Engineer: The target is a bacterial MaoC-like domain-containing protein: MTENTRDFSALYGLRFEDLAVGMEASLSRTVTEADIGGFAGLSGDTNPVHLDAEFAASTMFGGRIAHGMLAGAYISAVFGTKLPGPGCIYLSQQLKFRAPVKVGDTVVARVQVKELKPERRRAVFTTVCTAGGQVVVEGEAELLIPAR
The starting design is a 69-residue minibinder: SDDWEQFQQIAQSAAAFLLAQGLASLQLLAAQGEDNYYVEVELESSYSGGVWEATVSFRIEDEDDRRHR

Folding the sequences together gives this model.
Amino acid sequence: MTENTRDFSALYGLRFEDLAVGMEASLSRTVTEADIGGFAGLSGDTNPVHLDAEFAASTMFGGRIAHGMLAGAYISAVFGTKLPGPGCIYLSQQLKFRAPVKVGDTVVARVQVKELKPERRRAVFTTVCTAGGQVVVEGEAELLIPAR
Amino acid sequence: SDDWEQFQQIAQSAAAFLLAQGLASLQLLAAQGEDNYYVEVELESSYSGGVWEATVSFRIEDEDDRRHR
Repeated sequence: MTENTRDFSALYGLRFEDLAVGMEASLSRTVTEADIGGFAGLSGDTNPVHLDAEFAASTMFGGRIAHGMLAGAYISAVFGTKLPGPGCIYLSQQLKFRAPVKVGDTVVARVQVKELKPERRRAVFTTVCTAGGQVVVEGEAELLIPAR
Repeated sequence: SDDWEQFQQIAQSAAAFLLAQGLASLQLLAAQGEDNYYVEVELESSYSGGVWEATVSFRIEDEDDRRHR
């Protein structure tokens, strides 16, 4: 059956024509040991700095830290579920890691439309994660946005 | 020292993750008939003012994008 008539348009988020510079969205998560363990399991990144309290205490971090890409995943989640939402293609991301995320930190990931490039339906976003008001990750992303 | 090497391994792990993201994006573009793109991944790390920093990035570009840069 190749003539499937299911309409997936209801799953799509905003279209390029719906975006405006300055639009923003965010999500917030308090990071738990279970979150870090789950990320390690899914990613295969079992570096003891994330999982072994004694090893991590011996490092410059002084204790276990979340994977840097856990915060990166939160940025991706804002794009994929909030702004613009489903339907976009992730073209670039720069991440500058400023500080570690530790167990118990509440991470806020925020994205904001910085620039619209209508010729090829691309949008540039600023992307920032904070914990306790301190920037832990910052950067920019570019996405390809579906047309109306 | 162990601290510098540990920091580098953490940054390299992030770069590998971003490469996987870039490759997935290439597959999506190819499925839409746009298969003339390239993935670049960059890692830059430094120690300045007593602070370790790492910048990791991926970028999907075609020839038009590359000429503009």
How does it sit?

Analyst: The structures are predicted, and every outcome for binding is a computational score, not an experimental measurement. The binder's second strand pairs with the target strand running from Leu91 to Phe97. Its first helix lies across target residues including Phe39, Met60, Phe61, Met69 and Ile89, while binder Asp62 and Asp65 form salt bridges with target Arg120.

Engineer: Binder Ala54, on the second strand, makes a backbone hydrogen bond with target Phe97. What does A54L do?

Analyst: It scores level with the starting design, which remains the parent. Leucine keeps the bond and rests against Phe97, but binder Val56 loses that ring, so one contact may simply replace another.

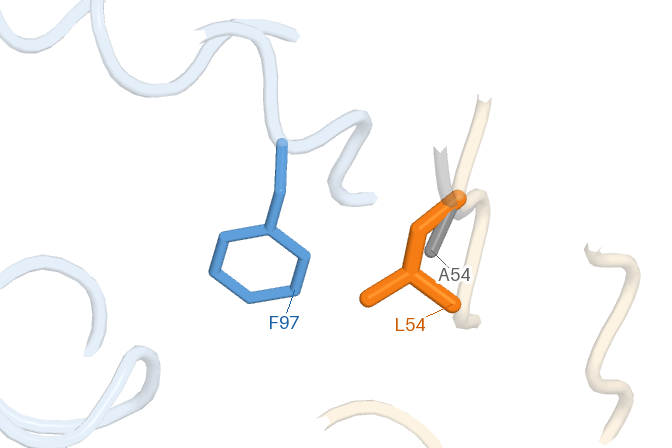
A54L beside target Phe97, with the old side chain gray, the new one orange and target residues blue. Throughout, dashed lines are the polar contacts of just the one model drawn; the text counts only contacts that most of the models share.

Engineer: Next door, Glu53 only grazes target Phe97 and Arg98. And E53Q?

Analyst: No real change, so it is set aside. Glutamine is just as peripheral, suggesting the charge contributes little.

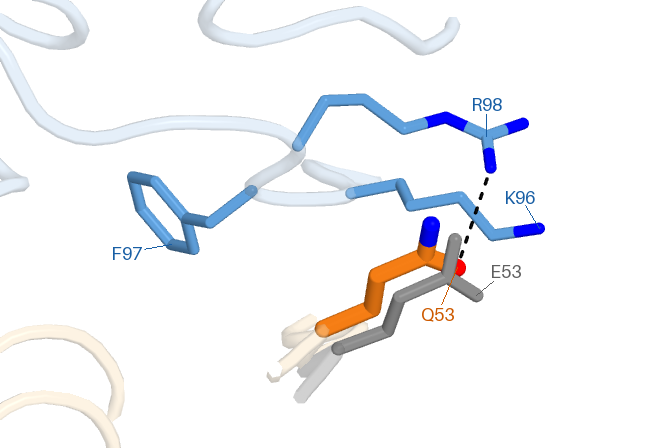
E53Q with target Lys96, Phe97 and Arg98.

Engineer: On the same strand, Trp52 leans on target Met60. How does W52F fare?

Analyst: It scores above the parent and takes its place. Phenylalanine still meets Met60, though binder Asp3 loses its hydrogen bond to that residue's backbone. The smaller ring may fit the flexible methionine more comfortably.

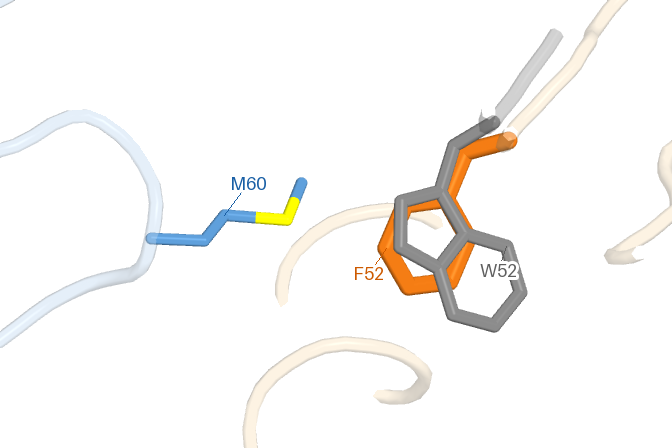
W52F beside target Met60.

Engineer: What about A54S+R59E? Ala54 bonds to Phe97, and Arg59, further along the strand, touches target Ser92.

Analyst: The pair scores below the parent. Both positions keep their contacts, but binder Asp64 and Asp65 lose salt bridges to target Arg120 and Arg122, respectively, and binder Phe7 leaves Met60. Reversing a charge might disturb the nearby acidic residues, though this design cannot separate the replacements.

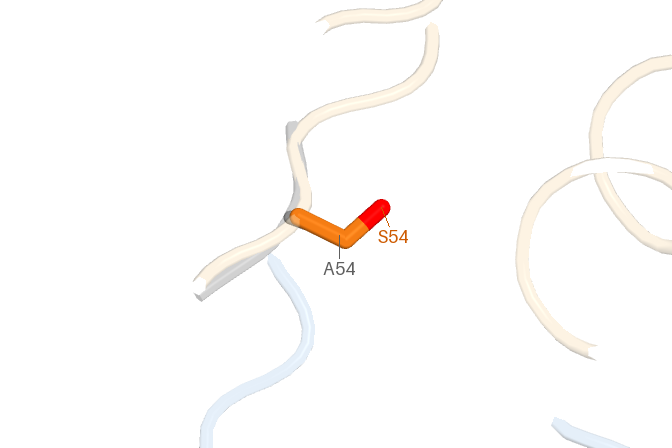
A54S, with no target residue close enough to draw.

Engineer: In the first helix, Ala14 nestles against target Met69 and Phe97. What happens with A14D?

Analyst: Its score falls below the parent's. Aspartate adds contact with target Gly68 and a hydrogen bond to the Met69 backbone, while binder Leu18 loses target Leu95. Burying a charge among nonpolar side chains probably costs more than the bond repays.

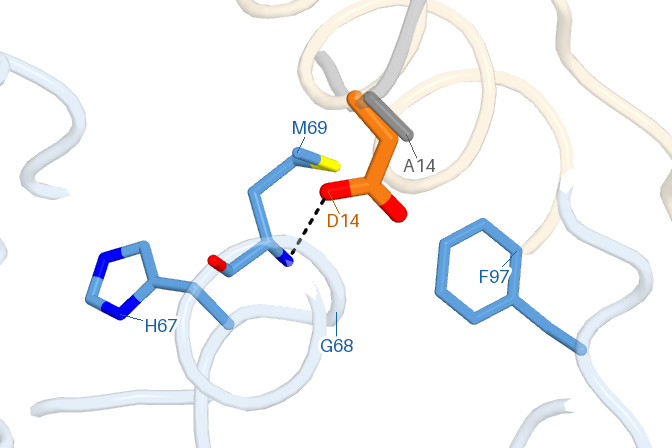
A14D among target His67, Gly68, Met69 and Phe97.

Engineer: Gln21, on that helix, lies against target Tyr90. And Q21N?

Analyst: That scores far below the parent. Asparagine has no lasting target contact, and binder Phe7 and Phe17 lose touch with target Met60 and Ser43, respectively. A side chain both short and polar seems unable to hold the tyrosine.

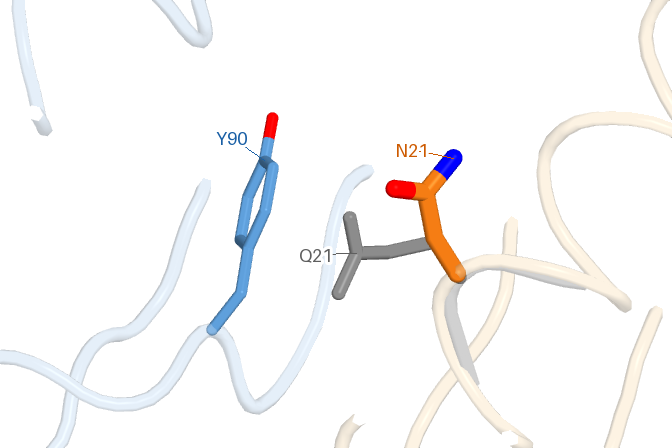
Q21N near target Tyr90.

Engineer: Phe58, on the second strand, spans target Tyr90 through Gln93 and hydrogen-bonds to the Gln93 backbone. What does F58L give?

Analyst: A score below the parent's. Only the backbone bond survives, and binder Ser57 and Arg59 lose their contacts too. Leucine is hydrophobic, but apparently cannot cover this stretch as a broad ring does.

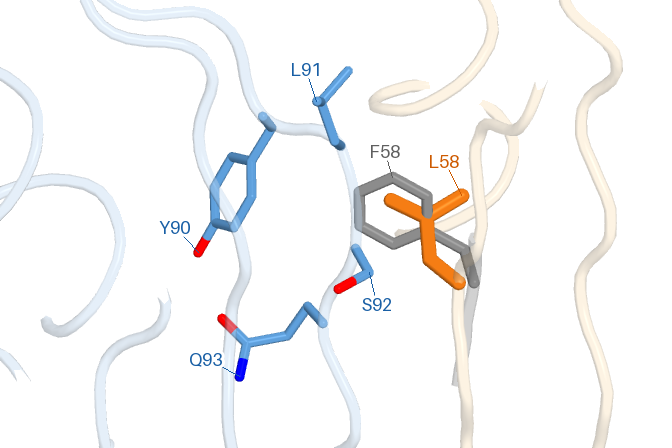
F58L with target Tyr90, Leu91, Ser92 and Gln93.

Engineer: Back on the first helix, Leu18 presses against target Met69 and Leu95. How about L18T?

Analyst: It lands far below the parent. Threonine scarcely reaches Met69, and binder Gln21 comes off Tyr90. A smaller, polar residue likely leaves this hydrophobic patch unfilled, and its beta branch suits a helix less well.

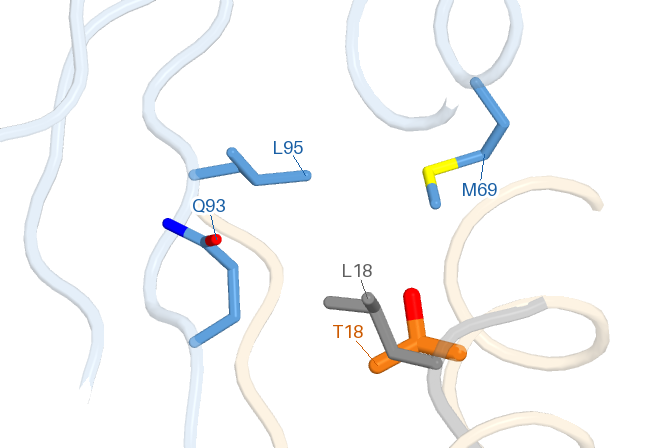
L18T with target Met69, Gln93 and Leu95.

Engineer: Gln12, in the same helix, has no persistent target contact. What does Q12R do?

Analyst: It scores above the parent and is carried forward. Arginine makes no steady contact either, so the contacts do not explain the gain.

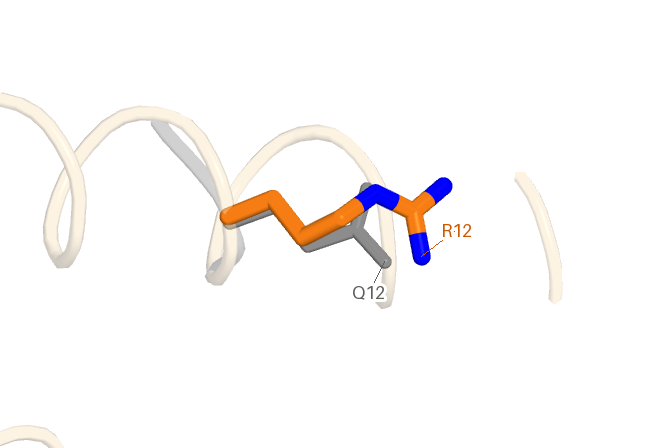
Q12R, with no target residue within drawing range.

Engineer: Q6L+L28Q alters both ends of that helix. In the parent, Gln6 touches target Val49, and Leu28 touches target Ile89. The result?

Analyst: Together they score above the parent, and both are kept. Leu6 contacts target Val49, Thr59 and Phe61, Gln28 stays on Ile89, and binder Gln9 gains a hydrogen bond to target Asn47. Leucine plausibly suits that largely nonpolar cluster, but neither replacement can be credited alone.

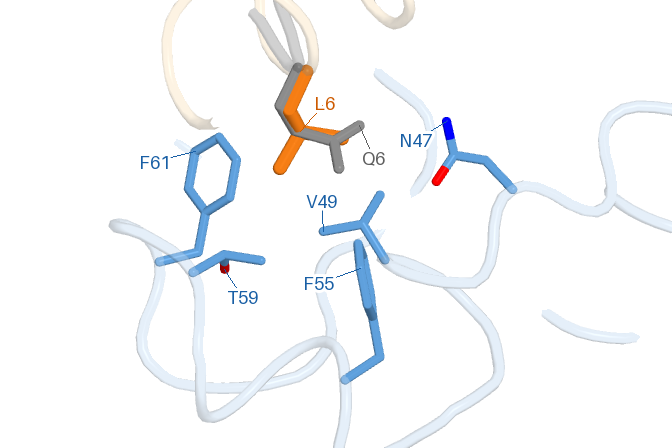
Q6L among target Asn47, Val49, Phe55, Thr59 and Phe61.

Engineer: Consider G50S+A54S. Gly50 sits in a loop without steady target contact, and Ala54 has its bond to Phe97.

Analyst: The score holds about even, and the parent stays. Ser50 finds no partner, while Ser54 keeps the bond, which needs only its backbone.

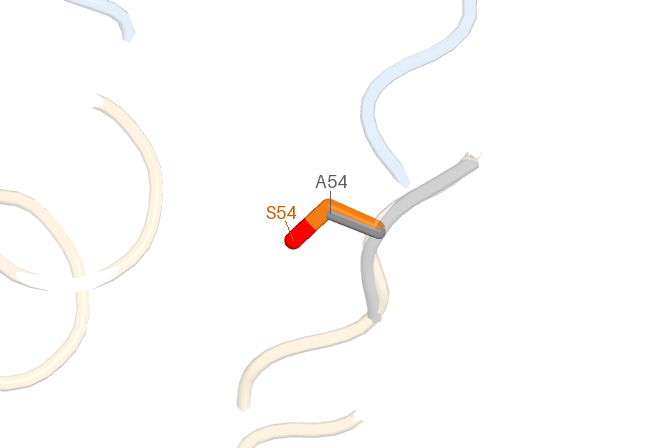
A54S, with no target residue near enough to show.

Engineer: And F58A+D64G? Phe58 covers Tyr90 through Gln93, while Asp64, in the second helix, forms a salt bridge with Arg120.

Analyst: This design scores far below the parent. Ala58 retains only its backbone bond, Gly64 loses the bridge, and Asp65 lets go of Arg122, although Leu18 picks up Gln93. Losing the ring probably hurts, as F58L suggests, but the missing bridges may share the blame.

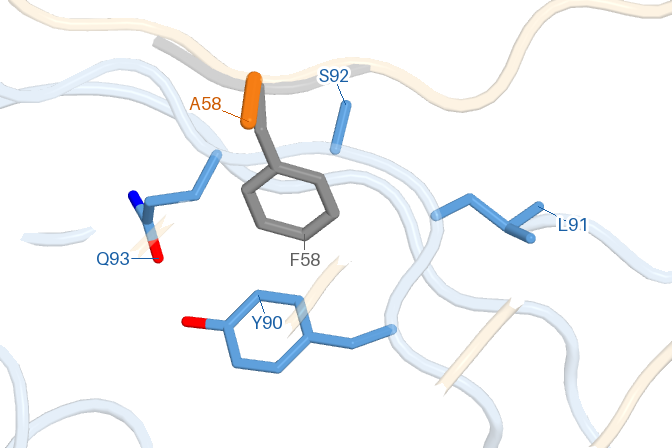
F58A with target Tyr90, Leu91, Ser92 and Gln93.

Engineer: What of Q21L+T55V? Gln21 rests on Tyr90, and Thr55, on the second strand, on target Gln94.

Analyst: It roughly ties the parent and is not kept. Leu21 just brushes Met69 and Tyr90, while Val55 touches Gln94 and Lys96. A loss and a gain may cancel, or nonpolar leucine may be tolerated at 21 where asparagine is not.

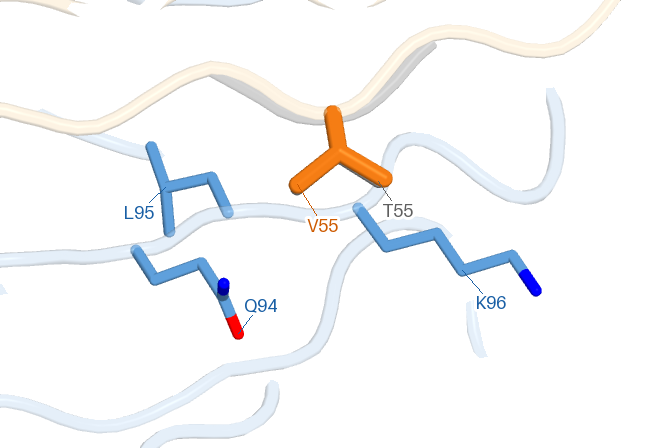
T55V with target Gln94, Leu95 and Lys96.

Engineer: Take A14D+S45P. Ala14 sits against Met69 and Phe97, and Ser45, on the first strand, has no stable target contact.

Analyst: The combination comes in below the parent. Asp14 hydrogen-bonds to the Gly68 and Met69 backbones, and Pro45 stays clear of the target. Binder Ile10 gains Val49 and binder Glu53 bridges to Arg98, yet the buried charge likely costs again, and proline may strain the strand.

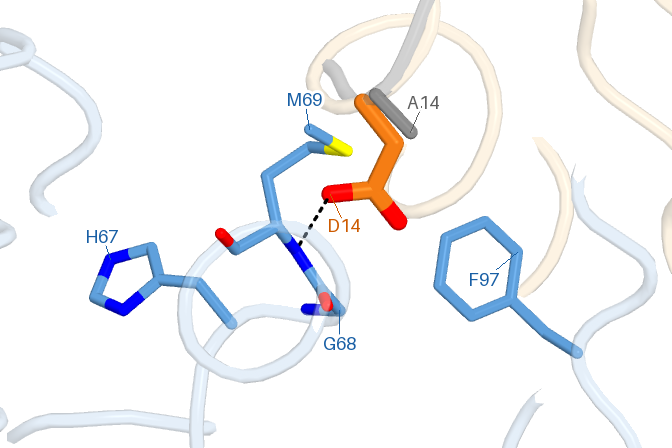
A14D with target His67, Gly68, Met69 and Phe97.

Engineer: What about A54S alone, at that backbone bond to Phe97?

Analyst: It scores on a par with the parent, which stays. The bond persists, and Ile10 gains Val49. This points to R59E as the likelier problem in A54S+R59E, though the parent differs.

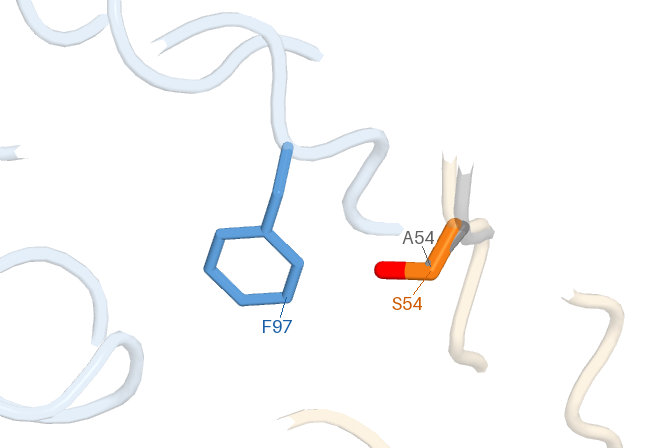
A54S beside target Phe97.

Engineer: Phe17, in the first helix, contacts target Phe39 and Met69. How does F17L do?

Analyst: About the same as the parent, so it is not adopted. Leucine keeps both partners and adds Ser43, while Ile10 again meets Val49. Nonpolar bulk seems sufficient here without a ring.

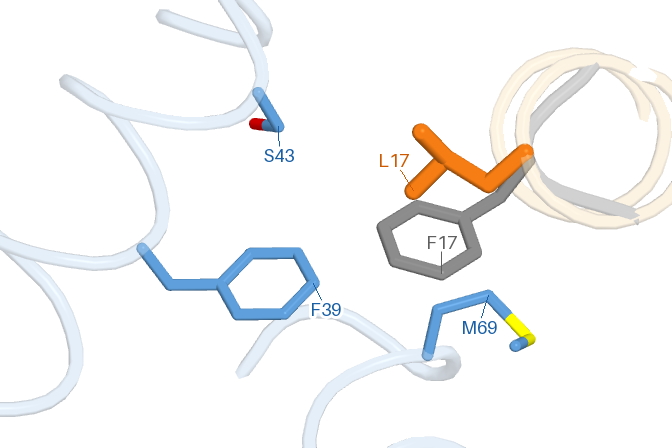
F17L with target Phe39, Ser43 and Met69.

Engineer: Ser48, on the first strand, has no regular target contact. And S48D?

Analyst: The score is essentially unchanged, and so is the parent. Aspartate also stays off the interface, where its charge presumably matters little.

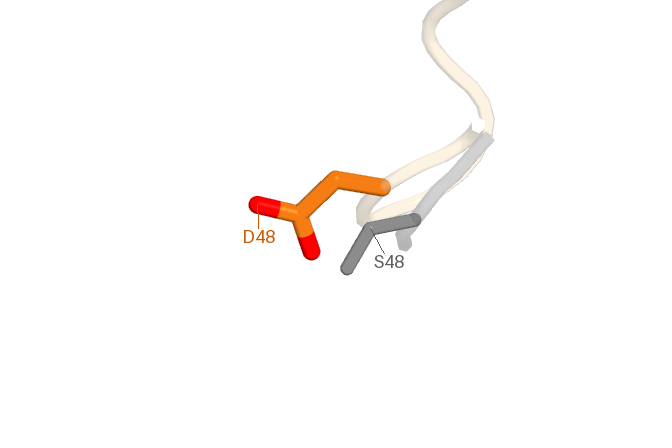
S48D, with no target residue close enough to appear.

Engineer: Which design is best overall?

Analyst: The one carrying Q6L+Q12R+L28Q+W52F, which scores far above the start and has a confidently predicted interface: SDDWELFQQIARSAAAFLLAQGLASLQQLAAQGEDNYYVEVELESSYSGGVFEATVSFRIEDEDDRRHR

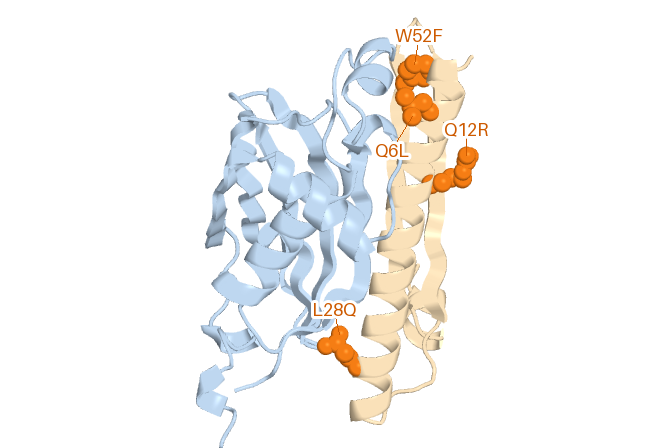
The final complex, with the target pale blue, the binder pale orange and side chains differing from the start as orange spheres.

Engineer: So what does this target want from a binder?

Analyst: The predictions favor a strand whose backbone at binder positions 54, 56, 58 and 60 pairs with target Phe97, Leu95, Gln93 and Leu91. Position 58 does best with a broad aromatic ring, 52 prefers phenylalanine to tryptophan against Met60, and 54 accepts alanine, serine or leucine.

On the helix, they favor small, uncharged Ala14 and bulky nonpolar residues at 17 and 18 around target Met69, with Gln21 resting on Tyr90. Leu6 and Gln28 help as a pair, and Arg12 helps for reasons unclear. The best design also keeps aspartates at 62, 64 and 65 facing the target's Arg120 and Arg122 patch.

The models argue against a buried acid at 14, threonine at 18, asparagine at 21, a smaller side chain at 58 and, less certainly, glutamate at 59.